# Shaping an antibody against an arthropod collagen alpha-1(XI) chain-like protein

The surface this antibody covers is a patch of strands bordered by loops, where hydrophobic side chains lie among charged and polar ones. It belongs to a collagen alpha-1(XI) chain-like protein from an arthropod, and the sequence used here may be a single domain of it.

Target: MPYDAVYVYCNMSSGGETCVFPDIHSSQMPNIPWRKEGDKTDWYSNLRGGFKITYETVGPVQMNFLRLLSQNGYQNFTYTCINSAAWFNAKSNSYDMAVKFMGENSIQFSSEQGSPKVDVLVDGCKTRKSKSETVFEIRTNKLDSLPLTDFYPIDYGLPHQAFGFEVGPVCFK

Starting antibody Fv: VH: EVKLLESGPGLVAPSESLSITCTISGFPARYYRFSWIRQPPGKGLEWLGVILASGLAFFNSLFKSRLSITRDNSKSQVFLEMDSLQTDDTAMYYCAKDIIGLGMEYWGQGTSVTVSS VL: EIVMTQSPKFMSTSIGDRVNITCKATQNIYNFVTWYQQKPGQSPQALIFLASYRDTGVPARFTGSGSGTDFTLTINNVKSEDLADYFCLQVNQYPYTFGSGTKLEIK

Numbering runs sequentially along each chain rather than following an antibody scheme, and binder residues are marked heavy or light. All structures and outcomes here are computed predictions, untested by experiment.

Each step makes one or more replacements in the running best and is judged against it. At first the running best is the starting design, which cannot be placed on the target with confidence.

## The CDR-H2, CDR-H3 and CDR-L3 loops

Step 1 is heavy F58->N, in CDR-H2. Put simply, it is predicted to make the binder stick less tightly. An aromatic ring gives way to a small polar amide, but neither version has a reliable placement, so contacts cannot explain the loss. The replacement is dropped.

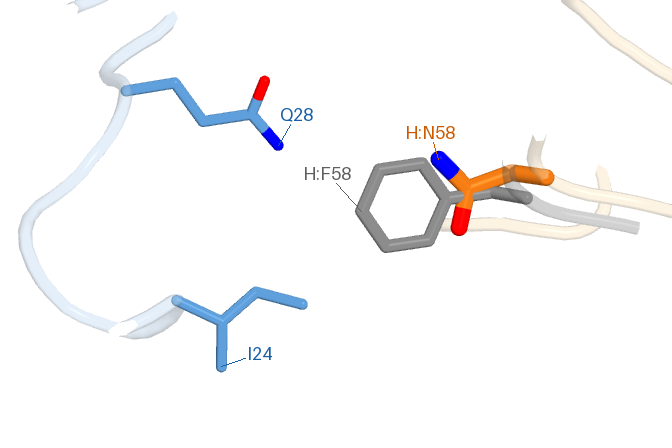
Heavy F58->N, with the old side chain in gray, the new one in orange, and target I24 and Q28 in blue. Each close-up shows one of several predicted models, with close polar atoms joined by dashes; a bond that most other predictions lack is treated as absent in the text.

Step 2 pairs heavy I99->S in CDR-H3 with light Y94->K in CDR-L3. The verdict is reduced predicted binding. One replacement removes hydrophobic bulk and the other trades a ring for a positive charge. The binder's position remains uncertain, the blame cannot be divided, and neither is kept.

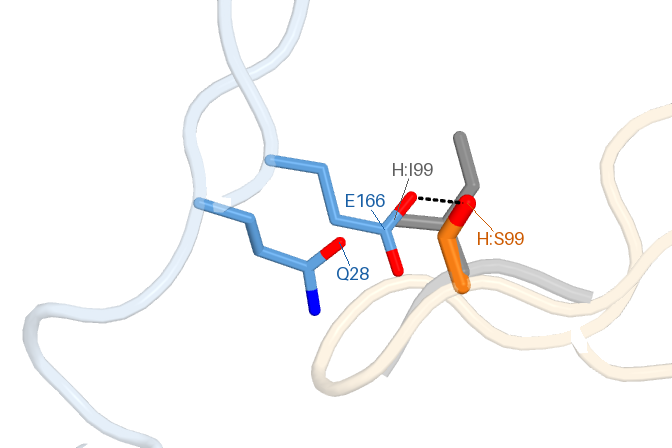
Heavy I99->S near target Q28 and E166, with the old binder laid onto the new pose.

Step 3 tries light Y94->L alone. Once it is in place, the binder is expected to bind more loosely. Leucine lacks tyrosine's ring and hydroxyl, but there are no trustworthy contacts to show whether either matters. The tyrosine stays.

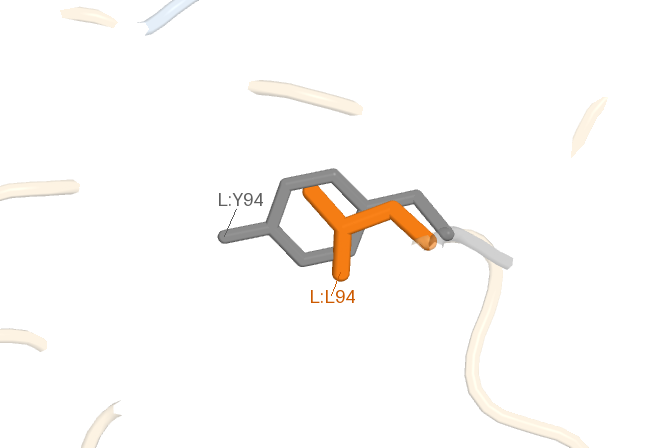
Light Y94->L, with the old binder laid onto the new pose and no target residue close enough to draw.

Step 4 is heavy I100->G, in CDR-H3. In short, it weakens the predicted hold. Glycine removes the side chain and may loosen the loop, though with no settled pose this is only an inference. The starting design remains the running best.

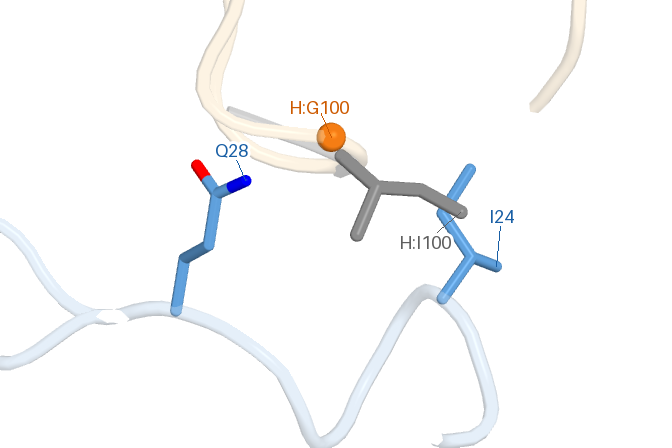
Heavy I100->G near target I24 and Q28, with the old binder laid onto the new pose.

Step 5 moves one residue along, to heavy G101->S. The verdict is improved predicted binding. The previously unplaced binder now has a confident pose, in which heavy S101 rests against target P30 and hydrogen bonds to both the backbone and the side chain of target N31. Serine's small hydroxyl plausibly fastens CDR-H3 to this target loop. This variant becomes the running best.

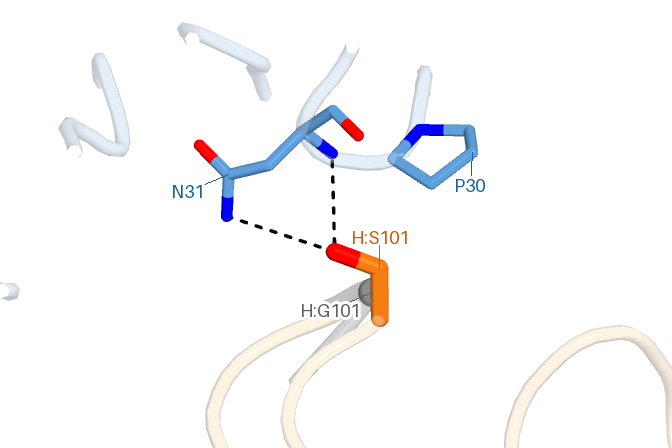
Heavy G101->S beside target P30 and N31.

## The target's strands and the loop around P30

Step 6 combines heavy Y32->F in CDR-H1 with light F32->H in CDR-L1. Once both are made, the binder is predicted to bind about as before. Heavy F32 keeps the tyrosine's contact with target E133 and adds V122, while light H32 keeps target P30 but loses I32. Elsewhere, heavy S54 gains a backbone hydrogen bond to target Y9, and light L50 meets target N31. Gains and losses may offset each other, and the pair is not carried forward.

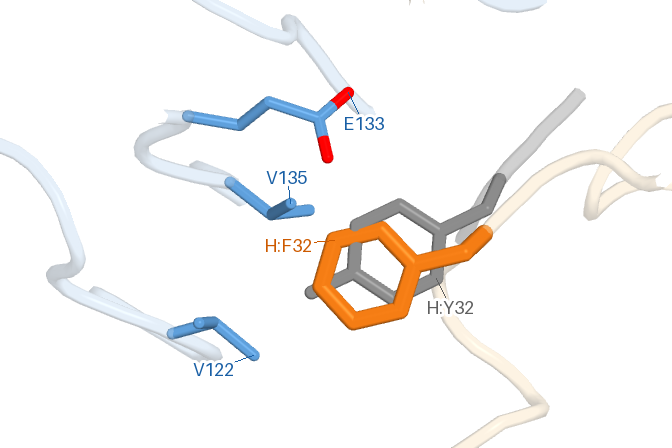
Heavy Y32->F with target V122, E133 and V135.

Step 7 is heavy I99->G. Put simply, the modelled binder sticks far less tightly. The isoleucine lies against target T80 and E133, whereas the glycine variant has no dependable pose. That branched side chain probably fills space over the strands and may steady CDR-H3, and it is retained.

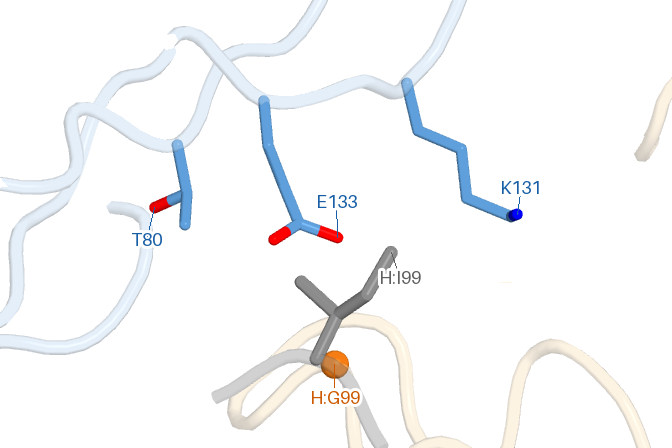
Heavy I99->G near target T80, K131 and E133, with the variant laid onto the earlier design's pose.

Step 8 tests heavy S101->N. The verdict is greatly reduced predicted binding. Serine's fit against target P30 and N31 gives way to an uncertain placement. Asparagine can also form hydrogen bonds, so its size or geometry is the likely problem. With glycine apparently offering too little and asparagine too much, serine stays.

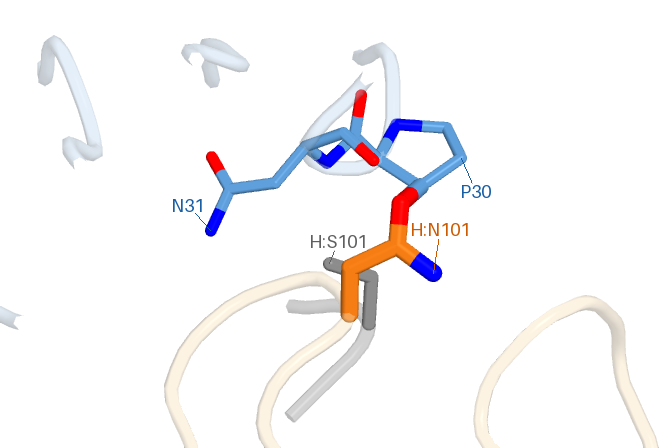
Heavy S101->N beside target P30 and N31.

Step 9 is heavy Y31->F, in CDR-H1. Once it is made, computed binding is essentially unchanged. Either ring covers target L121, V122 and V135, a hydrophobic patch on the strands where the hydroxyl seems dispensable. The running best keeps its tyrosine.

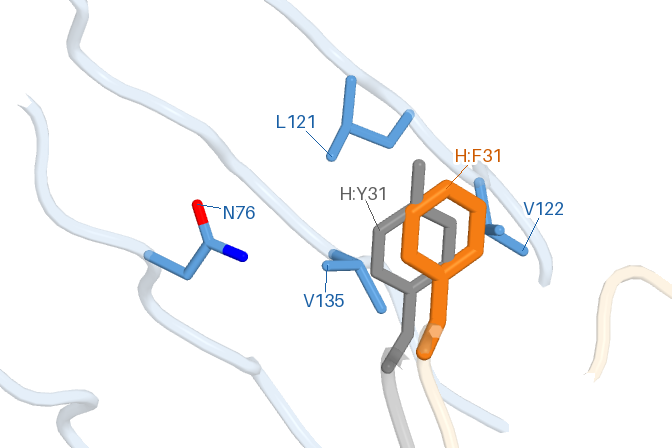
Heavy Y31->F with target N76, L121, V122 and V135.

Step 10 is heavy I100->Y. In short, it is predicted to make the binder stick far more tightly. Isoleucine touches only target Q28, while tyrosine hydrogen bonds to Q28 and lies along Q28, M29 and P30. A broad ring with a polar tip appears to suit this partly polar loop, which also fits the earlier loss with glycine. Heavy Y100 joins heavy S101 in the running best.

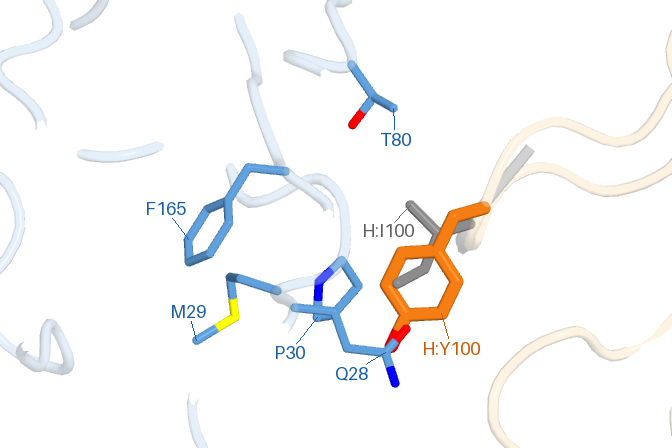
Heavy I100->Y with target Q28, M29, P30, T80 and F165.

## Around the target's charged residues

Step 11 tries heavy L52->Y, in CDR-H2. The verdict is much weaker predicted binding. Leucine only grazes target E166, yet with tyrosine the binder can no longer be placed reliably. A light contact need not mean spare room, and the larger ring may crowd the target or neighbouring binder loops. Leucine is retained.

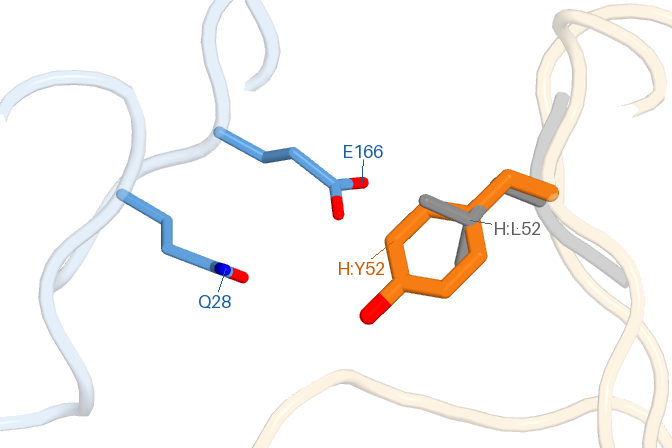
Heavy L52->Y near target Q28 and E166, with the variant laid onto the earlier design's pose.

Step 12 is heavy E105->M, in CDR-H3. Once it is introduced, the binder is expected to bind far more loosely. The glutamate sits against target K131 but also near the like charge of target E133. Methionine would remove that repulsion, yet the pose becomes uncertain, suggesting that attraction to the lysine matters more. Glutamate stays.

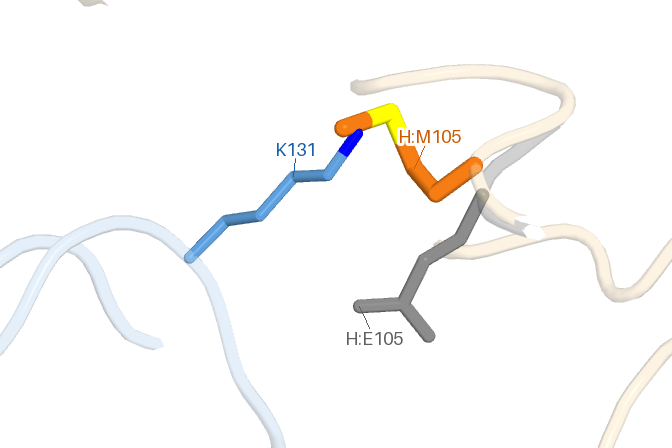
Heavy E105->M near target K131, with the variant laid onto the earlier design's pose.

Step 13 is heavy K97->T, at the start of CDR-H3. Put simply, the predicted hold becomes far weaker. Lysine forms a salt bridge with target E133, which short, neutral threonine cannot reproduce, and no clear pose survives. The charge pair looks like an anchor, and the replacement is discarded.

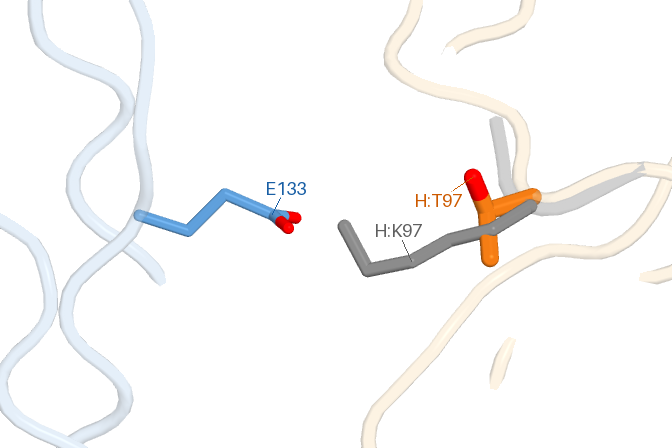
Heavy K97->T near target E133, with the variant laid onto the earlier design's pose.

Step 14 tests heavy I99->K. The verdict is sharply reduced predicted binding. In the running best, isoleucine nestles against target T80, K131 and E133, while the lysine variant lacks a convincing placement. Although lysine could in principle pair with target E133, it would also approach target K131. Together with the glycine result, this suggests a need for uncharged bulk, and isoleucine stays.

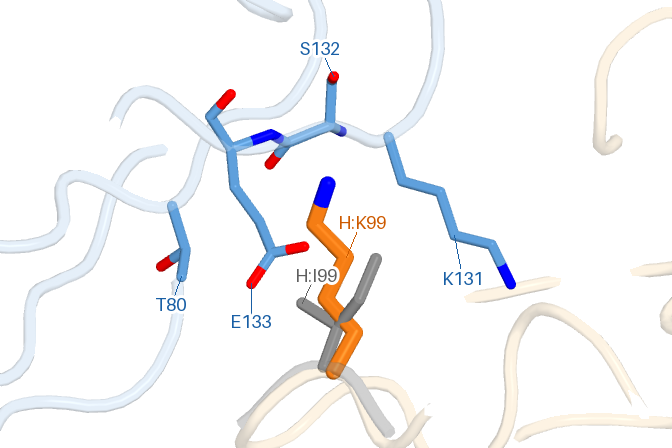
Heavy I99->K near target T80, K131, S132 and E133, with the variant laid onto the earlier design's pose.

Step 15 combines heavy F58->N in CDR-H2 with heavy L102->V in CDR-H3. Once both are in place, the binder is predicted to bind far more tightly. Heavy position 58 makes no consistent target contact before or after. Heavy L102 touches target N31 and K131, and the smaller valine keeps only K131. These contacts do not explain the gain, and neither replacement can take sole credit. Both are kept, although heavy F58->N alone fares worse in step 1, a reminder that one result need not carry over to another background.

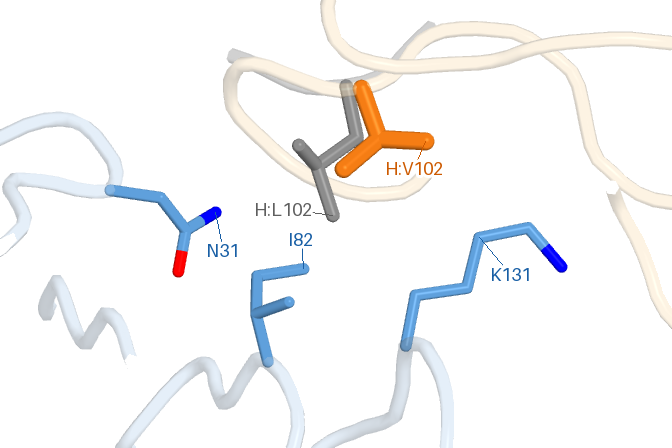
Heavy L102->V with target N31, I82 and K131.

## The whole interface

The overall best design carries heavy F58->N, I100->Y, G101->S and L102->V. It has a confidently modelled interface and is predicted to bind far better than the start.

Final design: VH: EVKLLESGPGLVAPSESLSITCTISGFPARYYRFSWIRQPPGKGLEWLGVILASGLANFNSLFKSRLSITRDNSKSQVFLEMDSLQTDDTAMYYCAKDIYSVGMEYWGQGTSVTVSS VL: EIVMTQSPKFMSTSIGDRVNITCKATQNIYNFVTWYQQKPGQSPQALIFLASYRDTGVPARFTGSGSGTDFTLTINNVKSEDLADYFCLQVNQYPYTFGSGTKLEIK

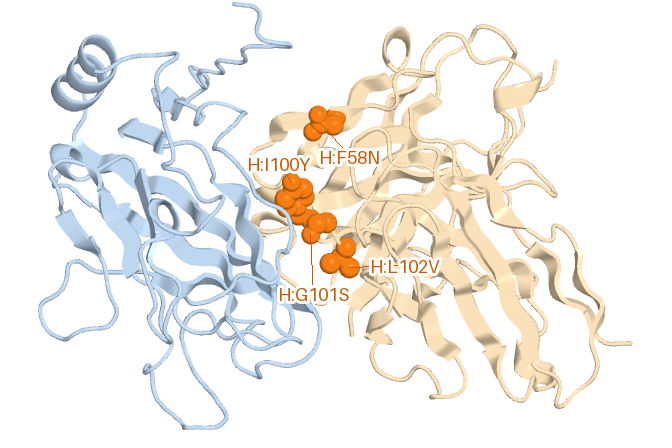
The final complex, with the target in pale blue, the binder in pale orange, and side chains that differ from the start as orange spheres.

The predictions favor a binder whose CDR-H3 spans the target's Q28 to N31 loop and the neighbouring strands. On the loop, they favor a large aromatic with a polar tip at heavy 100 and a small hydrogen-bonding side chain at heavy 101. Beside these, heavy 99 calls for hydrophobic bulk, and valine is accommodated at heavy 102. Over target L121, V122 and V135, either tyrosine or phenylalanine serves at heavy 31.

They also favor complementary charges. In the final model, heavy K97 forms a salt bridge with target E133, heavy E105 and light D55 with target K131, and heavy R33 with target E166. Light F49, L50 and Y53 gather around target I82, and heavy S54 and L56 meet target F21. Of these, only heavy K97 and E105 are tested by replacement, so the others' importance rests on modelled contacts alone.

The changes to avoid, according to the predictions, are neutralizing heavy 97 or 105, placing glycine at heavy 99 to 101, adding positive charge at heavy 99, and enlarging heavy L52 or S101.